# Minibinder substitutions against N-alpha-acetyltransferase 40

The target is N-alpha-acetyltransferase 40 from Sclerotiniaceae.

Target sequence: MTSSDSIAIACAKSLEDFERDYMPPRSSYALYNTSPQSEDVAVKSYKLGLYKPGTLCSQDLTACLELVEVTSGKHYRESRQGWSGRRKRSEMELWDLRYLVVREVGLGIGEGEGEGEWEDDEDAEGVGNRGGSEKAGEEIIVEERGEEGEGEGEGEGEIKGFMSFMPTFEDGIKVVYLYEIHLMDELRGTGLGTHLMSLLASIARAIPGVEKTMLTCFTANEAALKFYKKLGYEKDEYSPEPKRLKGGKVLENDYVILSKRVERTGDERVGDEEDSKEVGVGKGKRKRRV

Starting binder: MSFDDDDSELTEKVLDRFMERVEKEKKEGELDLPKSFNEIARETLKEIVDTSDEKKFNKILSKALRKFREKYFYDFPKA

Structure prediction before any mutation:
Amino acid sequence: MTSSDSIAIACAKSLEDFERDYMPPRSSYALYNTSPQSEDVAVKSYKLGLYKPGTLCSQDLTACLELVEVTSGKHYRESRQGWSGRRKRSEMELWDLRYLVVREVGLGIGEGEGEGEWEDDEDAEGVGNRGGSEKAGEEIIVEERGEEGEGEGEGEGEIKGFMSFMPTFEDGIKVVYLYEIHLMDELRGTGLGTHLMSLLASIARAIPGVEKTMLTCFTANEAALKFYKKLGYEKDEYSPEPKRLKGGKVLENDYVILSKRVERTGDERVGDEEDSKEVGVGKGKRKRRV
Amino acid sequence: MSFDDDDSELTEKVLDRFMERVEKEKKEGELDLPKSFNEIARETLKEIVDTSDEKKFNKILSKALRKFREKYFYDFPKA
Repeated sequence: MTSSDSIAIACAKSLEDFERDYMPPRSSYALYNTSPQSEDVAVKSYKLGLYKPGTLCSQDLTACLELVEVTSGKHYRESRQGWSGRRKRSEMELWDLRYLVVREVGLGIGEGEGEGEWEDDEDAEGVGNRGGSEKAGEEIIVEERGEEGEGEGEGEGEIKGFMSFMPTFEDGIKVVYLYEIHLMDELRGTGLGTHLMSLLASIARAIPGVEKTMLTCFTANEAALKFYKKLGYEKDEYSPEPKRLKGGKVLENDYVILSKRVERTGDERVGDEEDSKEVGVGKGKRKRRV
Repeated sequence: MSFDDDDSELTEKVLDRFMERVEKEKKEGELDLPKSFNEIARETLKEIVDTSDEKKFNKILSKALRKFREKYFYDFPKA
């Protein structure tokens, strides 16, 4: 008789309460620095902010929708359901969604104060991303949306990626469902996608009774499939099977449902002792035993 | 009526009632509901289904939420 309402409770929480109860400390997740390439390249840092659809202004939601189309629009157009920006936007406004939005930290924005190209420093982006720790520990509290000034939130950088997810039920099971994860090309290979997915896992661990994280991926999106499999995702037990037609013809699905079980402290096995015996090195890689 | 047919009929009834509540809130112009979709759906289901079997309850809830998505959005969001 555990509270069957843990999903409803999670969905109903304010952003402040959701962060407090389910996320790692803000100082540990909200500033992401890419590895430096050289001392001549400006450091690039990114901020992660937590939102609900109602707190994400229309311009920012549009920017997220454009990312979906840029990264996945081809797969939608080739799929049975096609692409509809209106339908996708309606889905992105579902009340129970939470967003982690990735914004560029404005290095030198005050220095260039002019309305130069938004590349403010095209040079800073042309060499791959550089990490910085200037904003480490600084809150990524999106100031109350100021209605003054431009259409970009107060002091907020350009959106470069986002992840959206929803605590919900699938197949009678409490899950956290990954709805979207999209990064601009400059962020590929930086580890930011893995960082976002680790936050998803942490959130799922913190919500009572959640058994797995789930997602759906187009089978044509081979890069994403490899990414999820590297993270330990497997085909979900209830992923639809190919439809069998008369005459033995098989109609393959253009998507697969993947899932990964939530691992809680009591479920982990400490592999250090076995690794020590096997490898002859006492140093700690943490792995499952047996 | 088989066990599966029973669940399907209950699911459609829950979806219909759930949609009535959602449309009522939309007509009143409220975009920020005090309750989540999951909370509204659960309350709706509790009014229709009287069972102590939590697994069965949650399974019907899951089917209703899935039908809601299929009706208004995509069958599954693609990440």

All structures and effects on binding described here are inferred by computation, not measured.

Candidate 1. A79→I changes the binder's last residue, which rests against target L178 and hydrogen-bonds backbone to backbone with target T216. Predicted affinity falls below that of the starting binder, which remains the parent. The binder shifts, and isoleucine only grazes target Y179 and T216, suggesting that its branched bulk fits poorly in this setting.

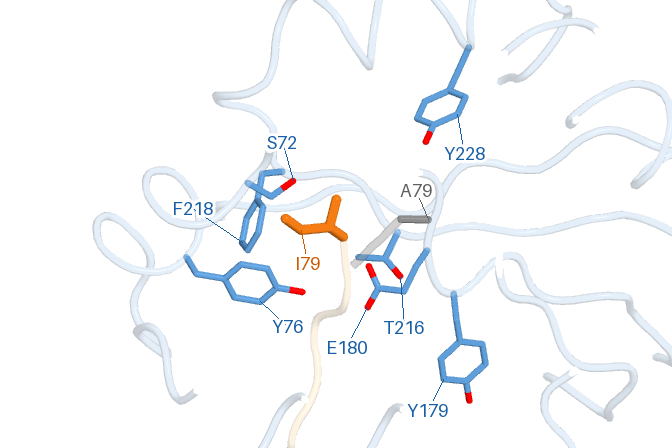
A79→I near target Y179, T216 and F218, with the old side chain gray, the new one orange and target residues blue. These views use one predicted model apiece and draw its polar contacts as dashes; the description keeps to bonds found in a majority of the models.

Candidate 2. K78→L replaces a loop lysine lying against target Y76, T216, F218 and Y255. The predicted effect is negative. Leucine adds contact with target C217 and a backbone hydrogen bond to target Y76, but loses Y255. Lysine's reach or charge may matter here.

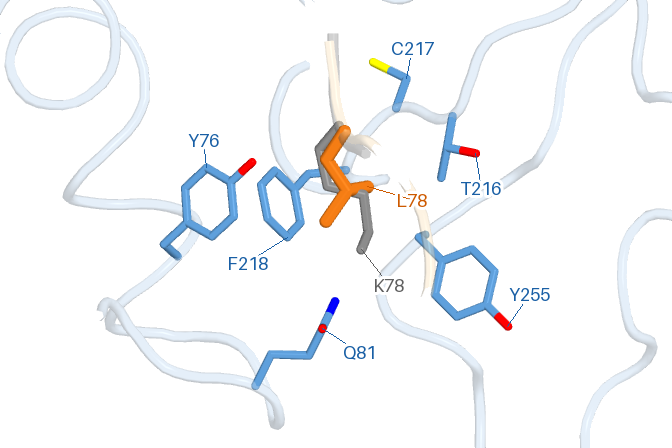
K78→L among target Y76, T216, C217, F218 and Y255.

Candidate 3. F73→E removes a loop ring that contacts target S90, E91 and L94, while its backbone bonds to target R87. The modelled interface deteriorates. Glutamate merely brushes R87; it probably covers the target's leucine poorly and may be repelled by E91.

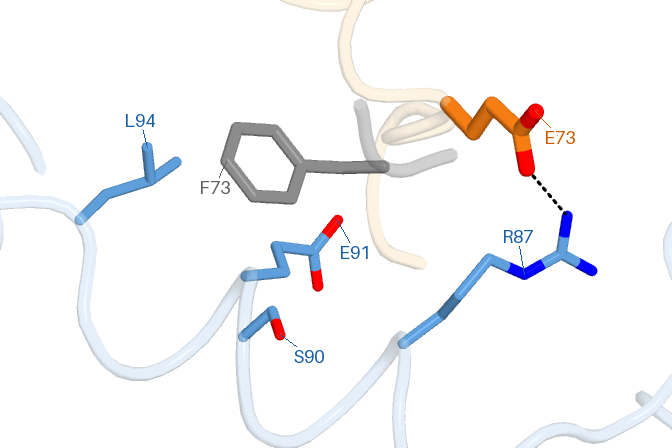
F73→E beside target R87, S90, E91 and L94.

Candidate 4. K78→P substitutes the lysine that meets target Y76, T216, F218 and Y255. Predicted binding is reduced. Like leucine, proline gains a backbone bond to target Y76 and gives up Y255, again suggesting a preference for a long, charged side chain among these aromatic rings.

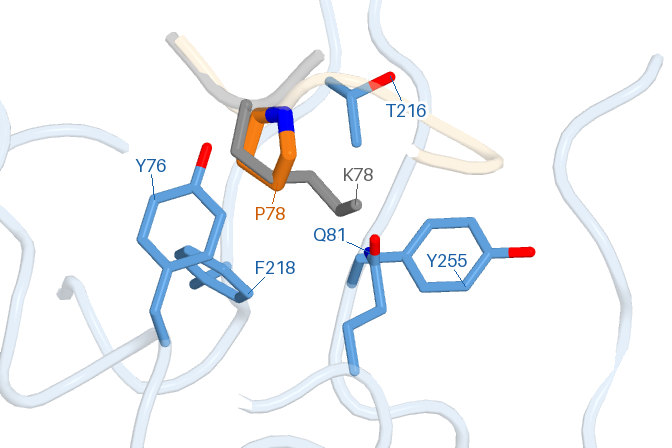
K78→P with target Y76, T216, F218 and Y255.

Candidate 5. L31→Q, I40→M and N58→D come together. Binder L31 has no stable target contact, I40 skims target W95, and N58, in helix 3, touches target F169 and G172. Predicted affinity is lower. Aspartate keeps the asparagine's contacts and the other new residues have no lasting partner, so the contacts offer no clear cause.

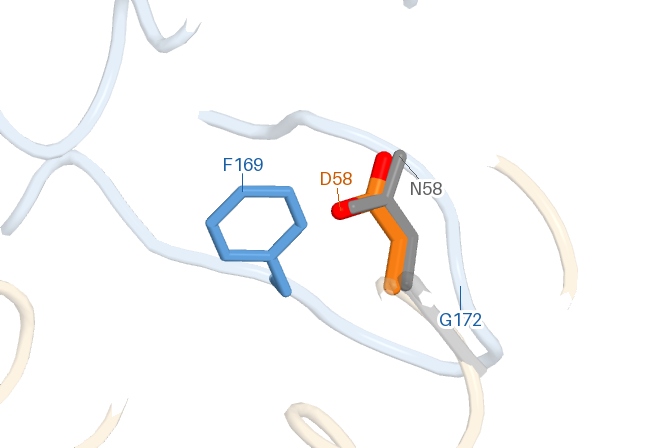
N58→D next to target F169 and G172.

Candidate 6. This candidate combines N58→L, D75→Q and F76→M. Binder N58 contacts target F169 and G172, D75 grazes target Q81 and Y255, and F76 sits against target T216, Y255 and I257. Predicted affinity falls sharply. Leucine retains the contacts at 58, while glutamine and methionine reach the target only marginally. Lost aromatic packing may contribute, but the substitutions are not separated here.

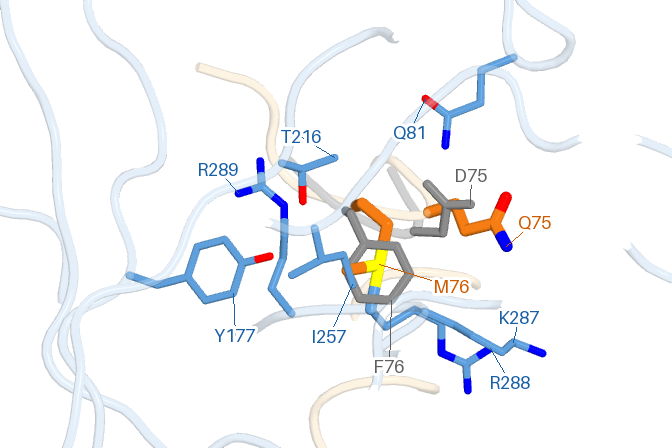
F76→M and D75→Q with target Q81, Y177, T216 and I257.

Candidate 7. D75→M alters only the loop aspartate at the fringe of target Q81 and Y255. The predicted effect is strongly negative. Methionine makes the same faint contacts, which leaves the result unexplained. Aspartate's charge or its influence on loop shape may matter, which would also fit candidate 6.

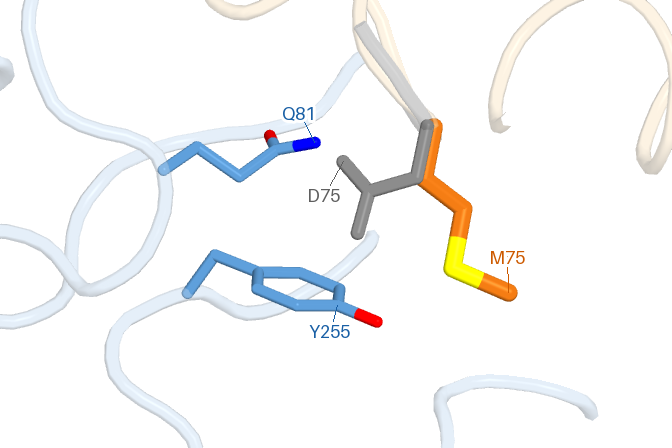
D75→M near target Q81 and Y255.

Candidate 8. K59→I replaces a helix 3 lysine that only just reaches target G172. The modelled interface improves, and this candidate becomes the parent. Isoleucine settles against that glycine, and binder R42 gains packing with target D5. A compact nonpolar side chain plausibly suits the exposed backbone of this target loop.

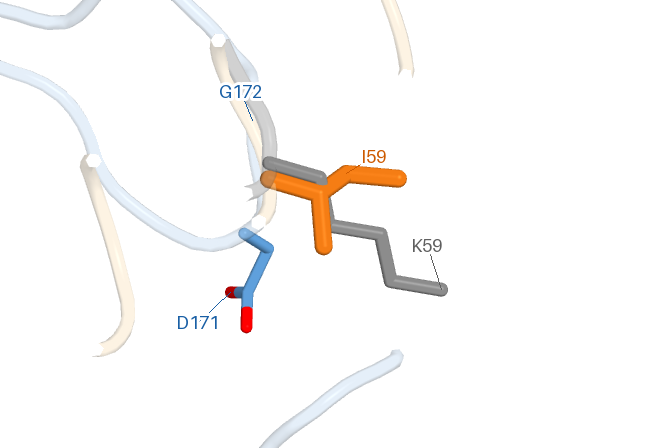
K59→I beside target D171 and G172.

Candidate 9. A79→I is applied to the new parent, whose alanine still contacts target L178 and bonds to the backbone of target T216. Predicted binding is greatly reduced. The binder moves, and isoleucine finds no consistent partner. As before, the larger residue appears hard to seat in this background.

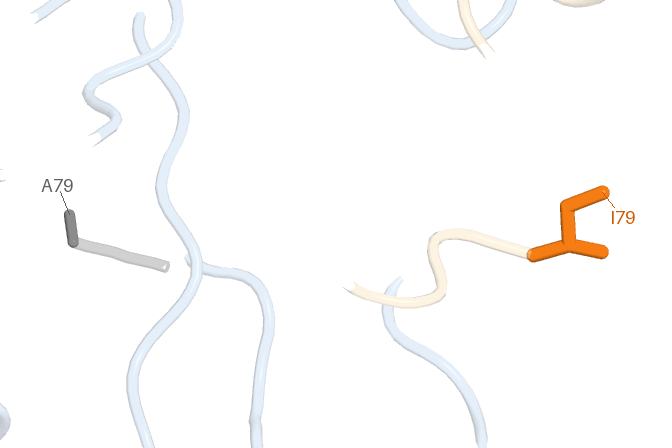
A79→I, with the old binder laid onto the new pose and no target residue close enough to draw.

Candidate 10. A79→L exchanges the same alanine, held by target L178 and T216. Predicted affinity is much lower. The binder again changes position, and leucine has no sustained contact. Moving the branch point farther from the backbone does not seem to relieve the problem.

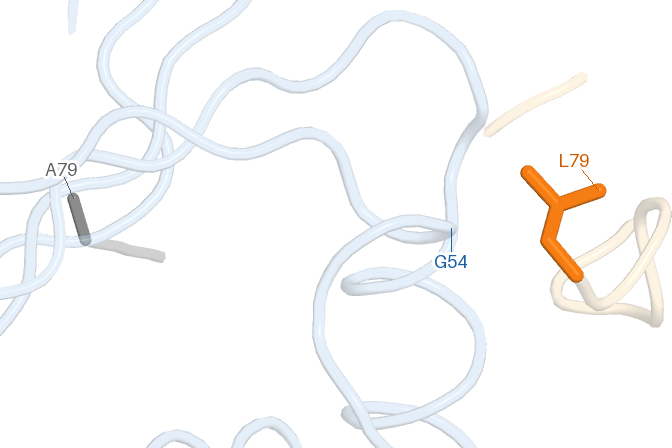
A79→L and target G54, with the old binder laid onto the new pose.

Candidate 11. F37→I changes a helix 2 residue that lies along target L94, W95 and D96 and bonds to D96 through its backbone. Predicted binding is essentially unchanged. Isoleucine only brushes target L94 and D96, but binder S36 gains a hydrogen bond to D96, perhaps offsetting the lost packing. The parent is retained.

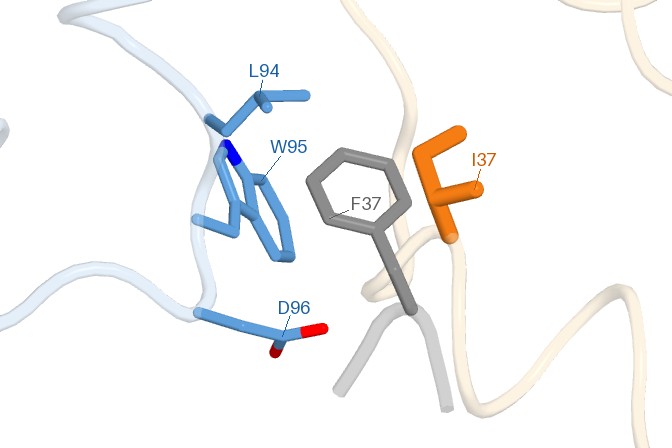
F37→I alongside target L94, W95 and D96.

Candidate 12. F37→I, N38→M and A79→I are combined. Binder F37 covers target L94 to D96, and A79 meets target L178 and T216. Binder N38 touches target I7 and T168 and hydrogen-bonds to target D96, P167 and T168. Predicted affinity rises, and all three substitutions join K59→I in the parent. Binder I37 and M38 keep backbone bonds to target D96, and the methionine spans target I7, A8, T168 and F169. Binder I79 now nestles against target L178, E180 and Y228, pairing its backbone with those of target T216 and F218. Since A79→I alone is unfavorable, its fit apparently depends on the accompanying changes.

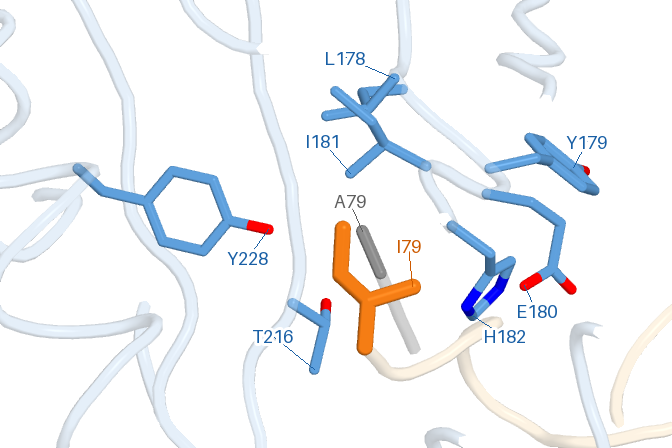
A79→I among target L178, E180, T216 and Y228.

Candidate 13. F76→R replaces the binder ring resting on target T216, Y255 and I257. The predicted effect is roughly neutral, and the parent stays. Arginine keeps target T216 and I257, forms a salt bridge with target E170 and hydrogen-bonds to target Y177. These polar gains may balance the missing ring.

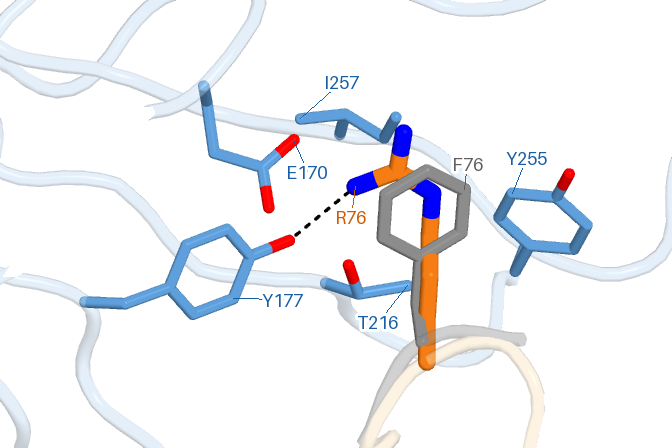
F76→R with target E170, Y177, T216, Y255 and I257.

Candidate 14. M38→N, F76→R and K78→L are made together. Binder M38 contacts target I7, A8, T168 and F169; F76 contacts target T216, Y255 and I257; and K78 touches target T216, F218 and Y255 and bonds to target Y76 and Q81. The modelled interface deteriorates markedly. Asparagine makes only glancing contacts, arginine lacks its earlier polar partners, and leucine loses the bond to target Q81. These losses may add up, though their shares are unknown.

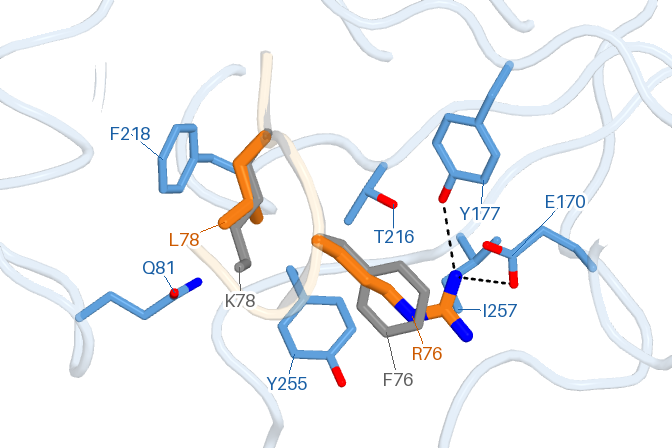
K78→L and F76→R near target Q81, T216, F218, Y255 and I257.

Candidate 15. M38→N alone reverts the methionine spanning target I7, A8, T168 and F169. Predicted affinity falls. Asparagine still touches target I7 and A8 and bonds to A8 and D96, but loses T168 and F169. Methionine therefore helps in this parent, probably because its long nonpolar chain bridges both target segments.

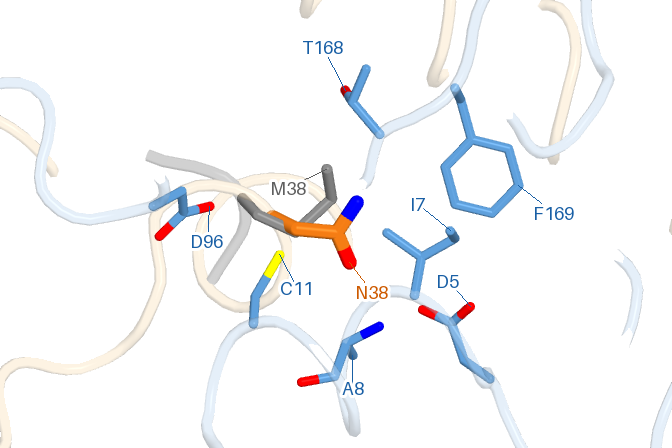
M38→N among target I7, A8, D96, T168 and F169.

Candidate 16. S62→K, Y72→E and F73→V alter helix 3 and the following loop. Binder S62 fits against target F169 to D171 and bonds to the backbone of target D171 and G172. Binder Y72 grazes target R87, and F73 covers target R87, S90, E91 and L94. Predicted binding is severely reduced. The binder cannot be placed reliably, so its new contacts are unknown. Crowding at 62 and loss of the ring at 73 are possible causes, neither isolated here.

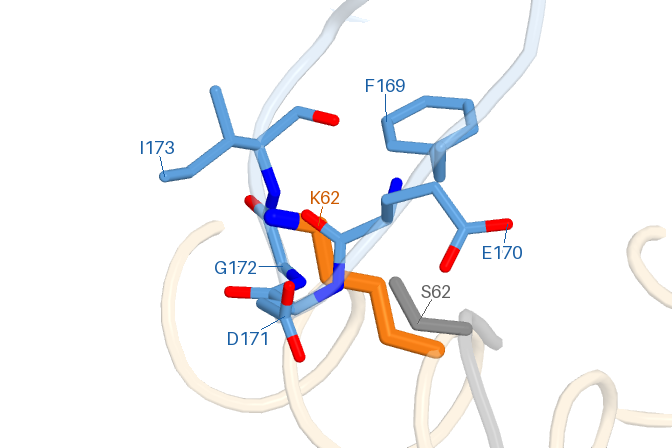
S62→K near target F169 to I173, with the variant laid onto the parent's pose.

The best design is candidate 12, carrying F37→I, N38→M, K59→I and A79→I. Its predicted affinity is far higher than the starting binder's, and its interface is modelled with confidence.

Final binder: MSFDDDDSELTEKVLDRFMERVEKEKKEGELDLPKSIMEIARETLKEIVDTSDEKKFNIILSKALRKFREKYFYDFPKI

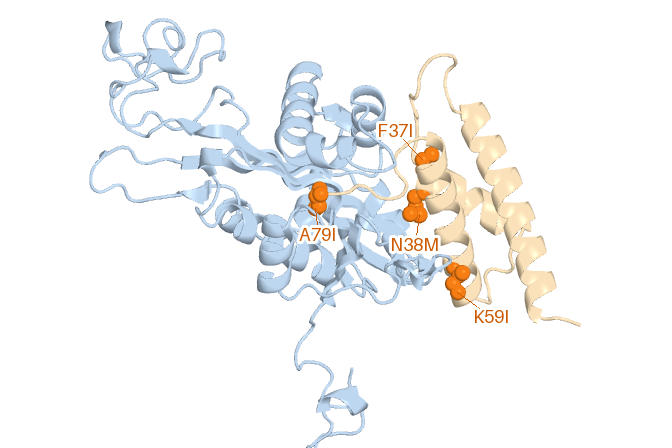
The final complex, with the target pale blue, the binder pale orange and side chains that differ from the start as orange spheres.

On the binder's helices, the predictions favor a long nonpolar residue at 38, between target I7 and F169, and a compact nonpolar one at 59, against target G172. Position 37 accepts phenylalanine or isoleucine. The best model also keeps the small, hydrogen-bonding S62 and the basic R66 and R69 against the target's acidic E170 and D171 region, though none is tested alone.

In the binder's tail, the predictions favor F73 against target L94, aspartate at 75, phenylalanine or arginine at 76, and lysine at 78 beside target F218 and Y255. Binder Y74 and P77 add packing but are never varied. They disfavor an acid at 73, replacing D75, and leucine or proline at 78. Enlarging residue 79 on its own is also disfavored: isoleucine appears in an improved design only alongside the substitutions at 37 and 38.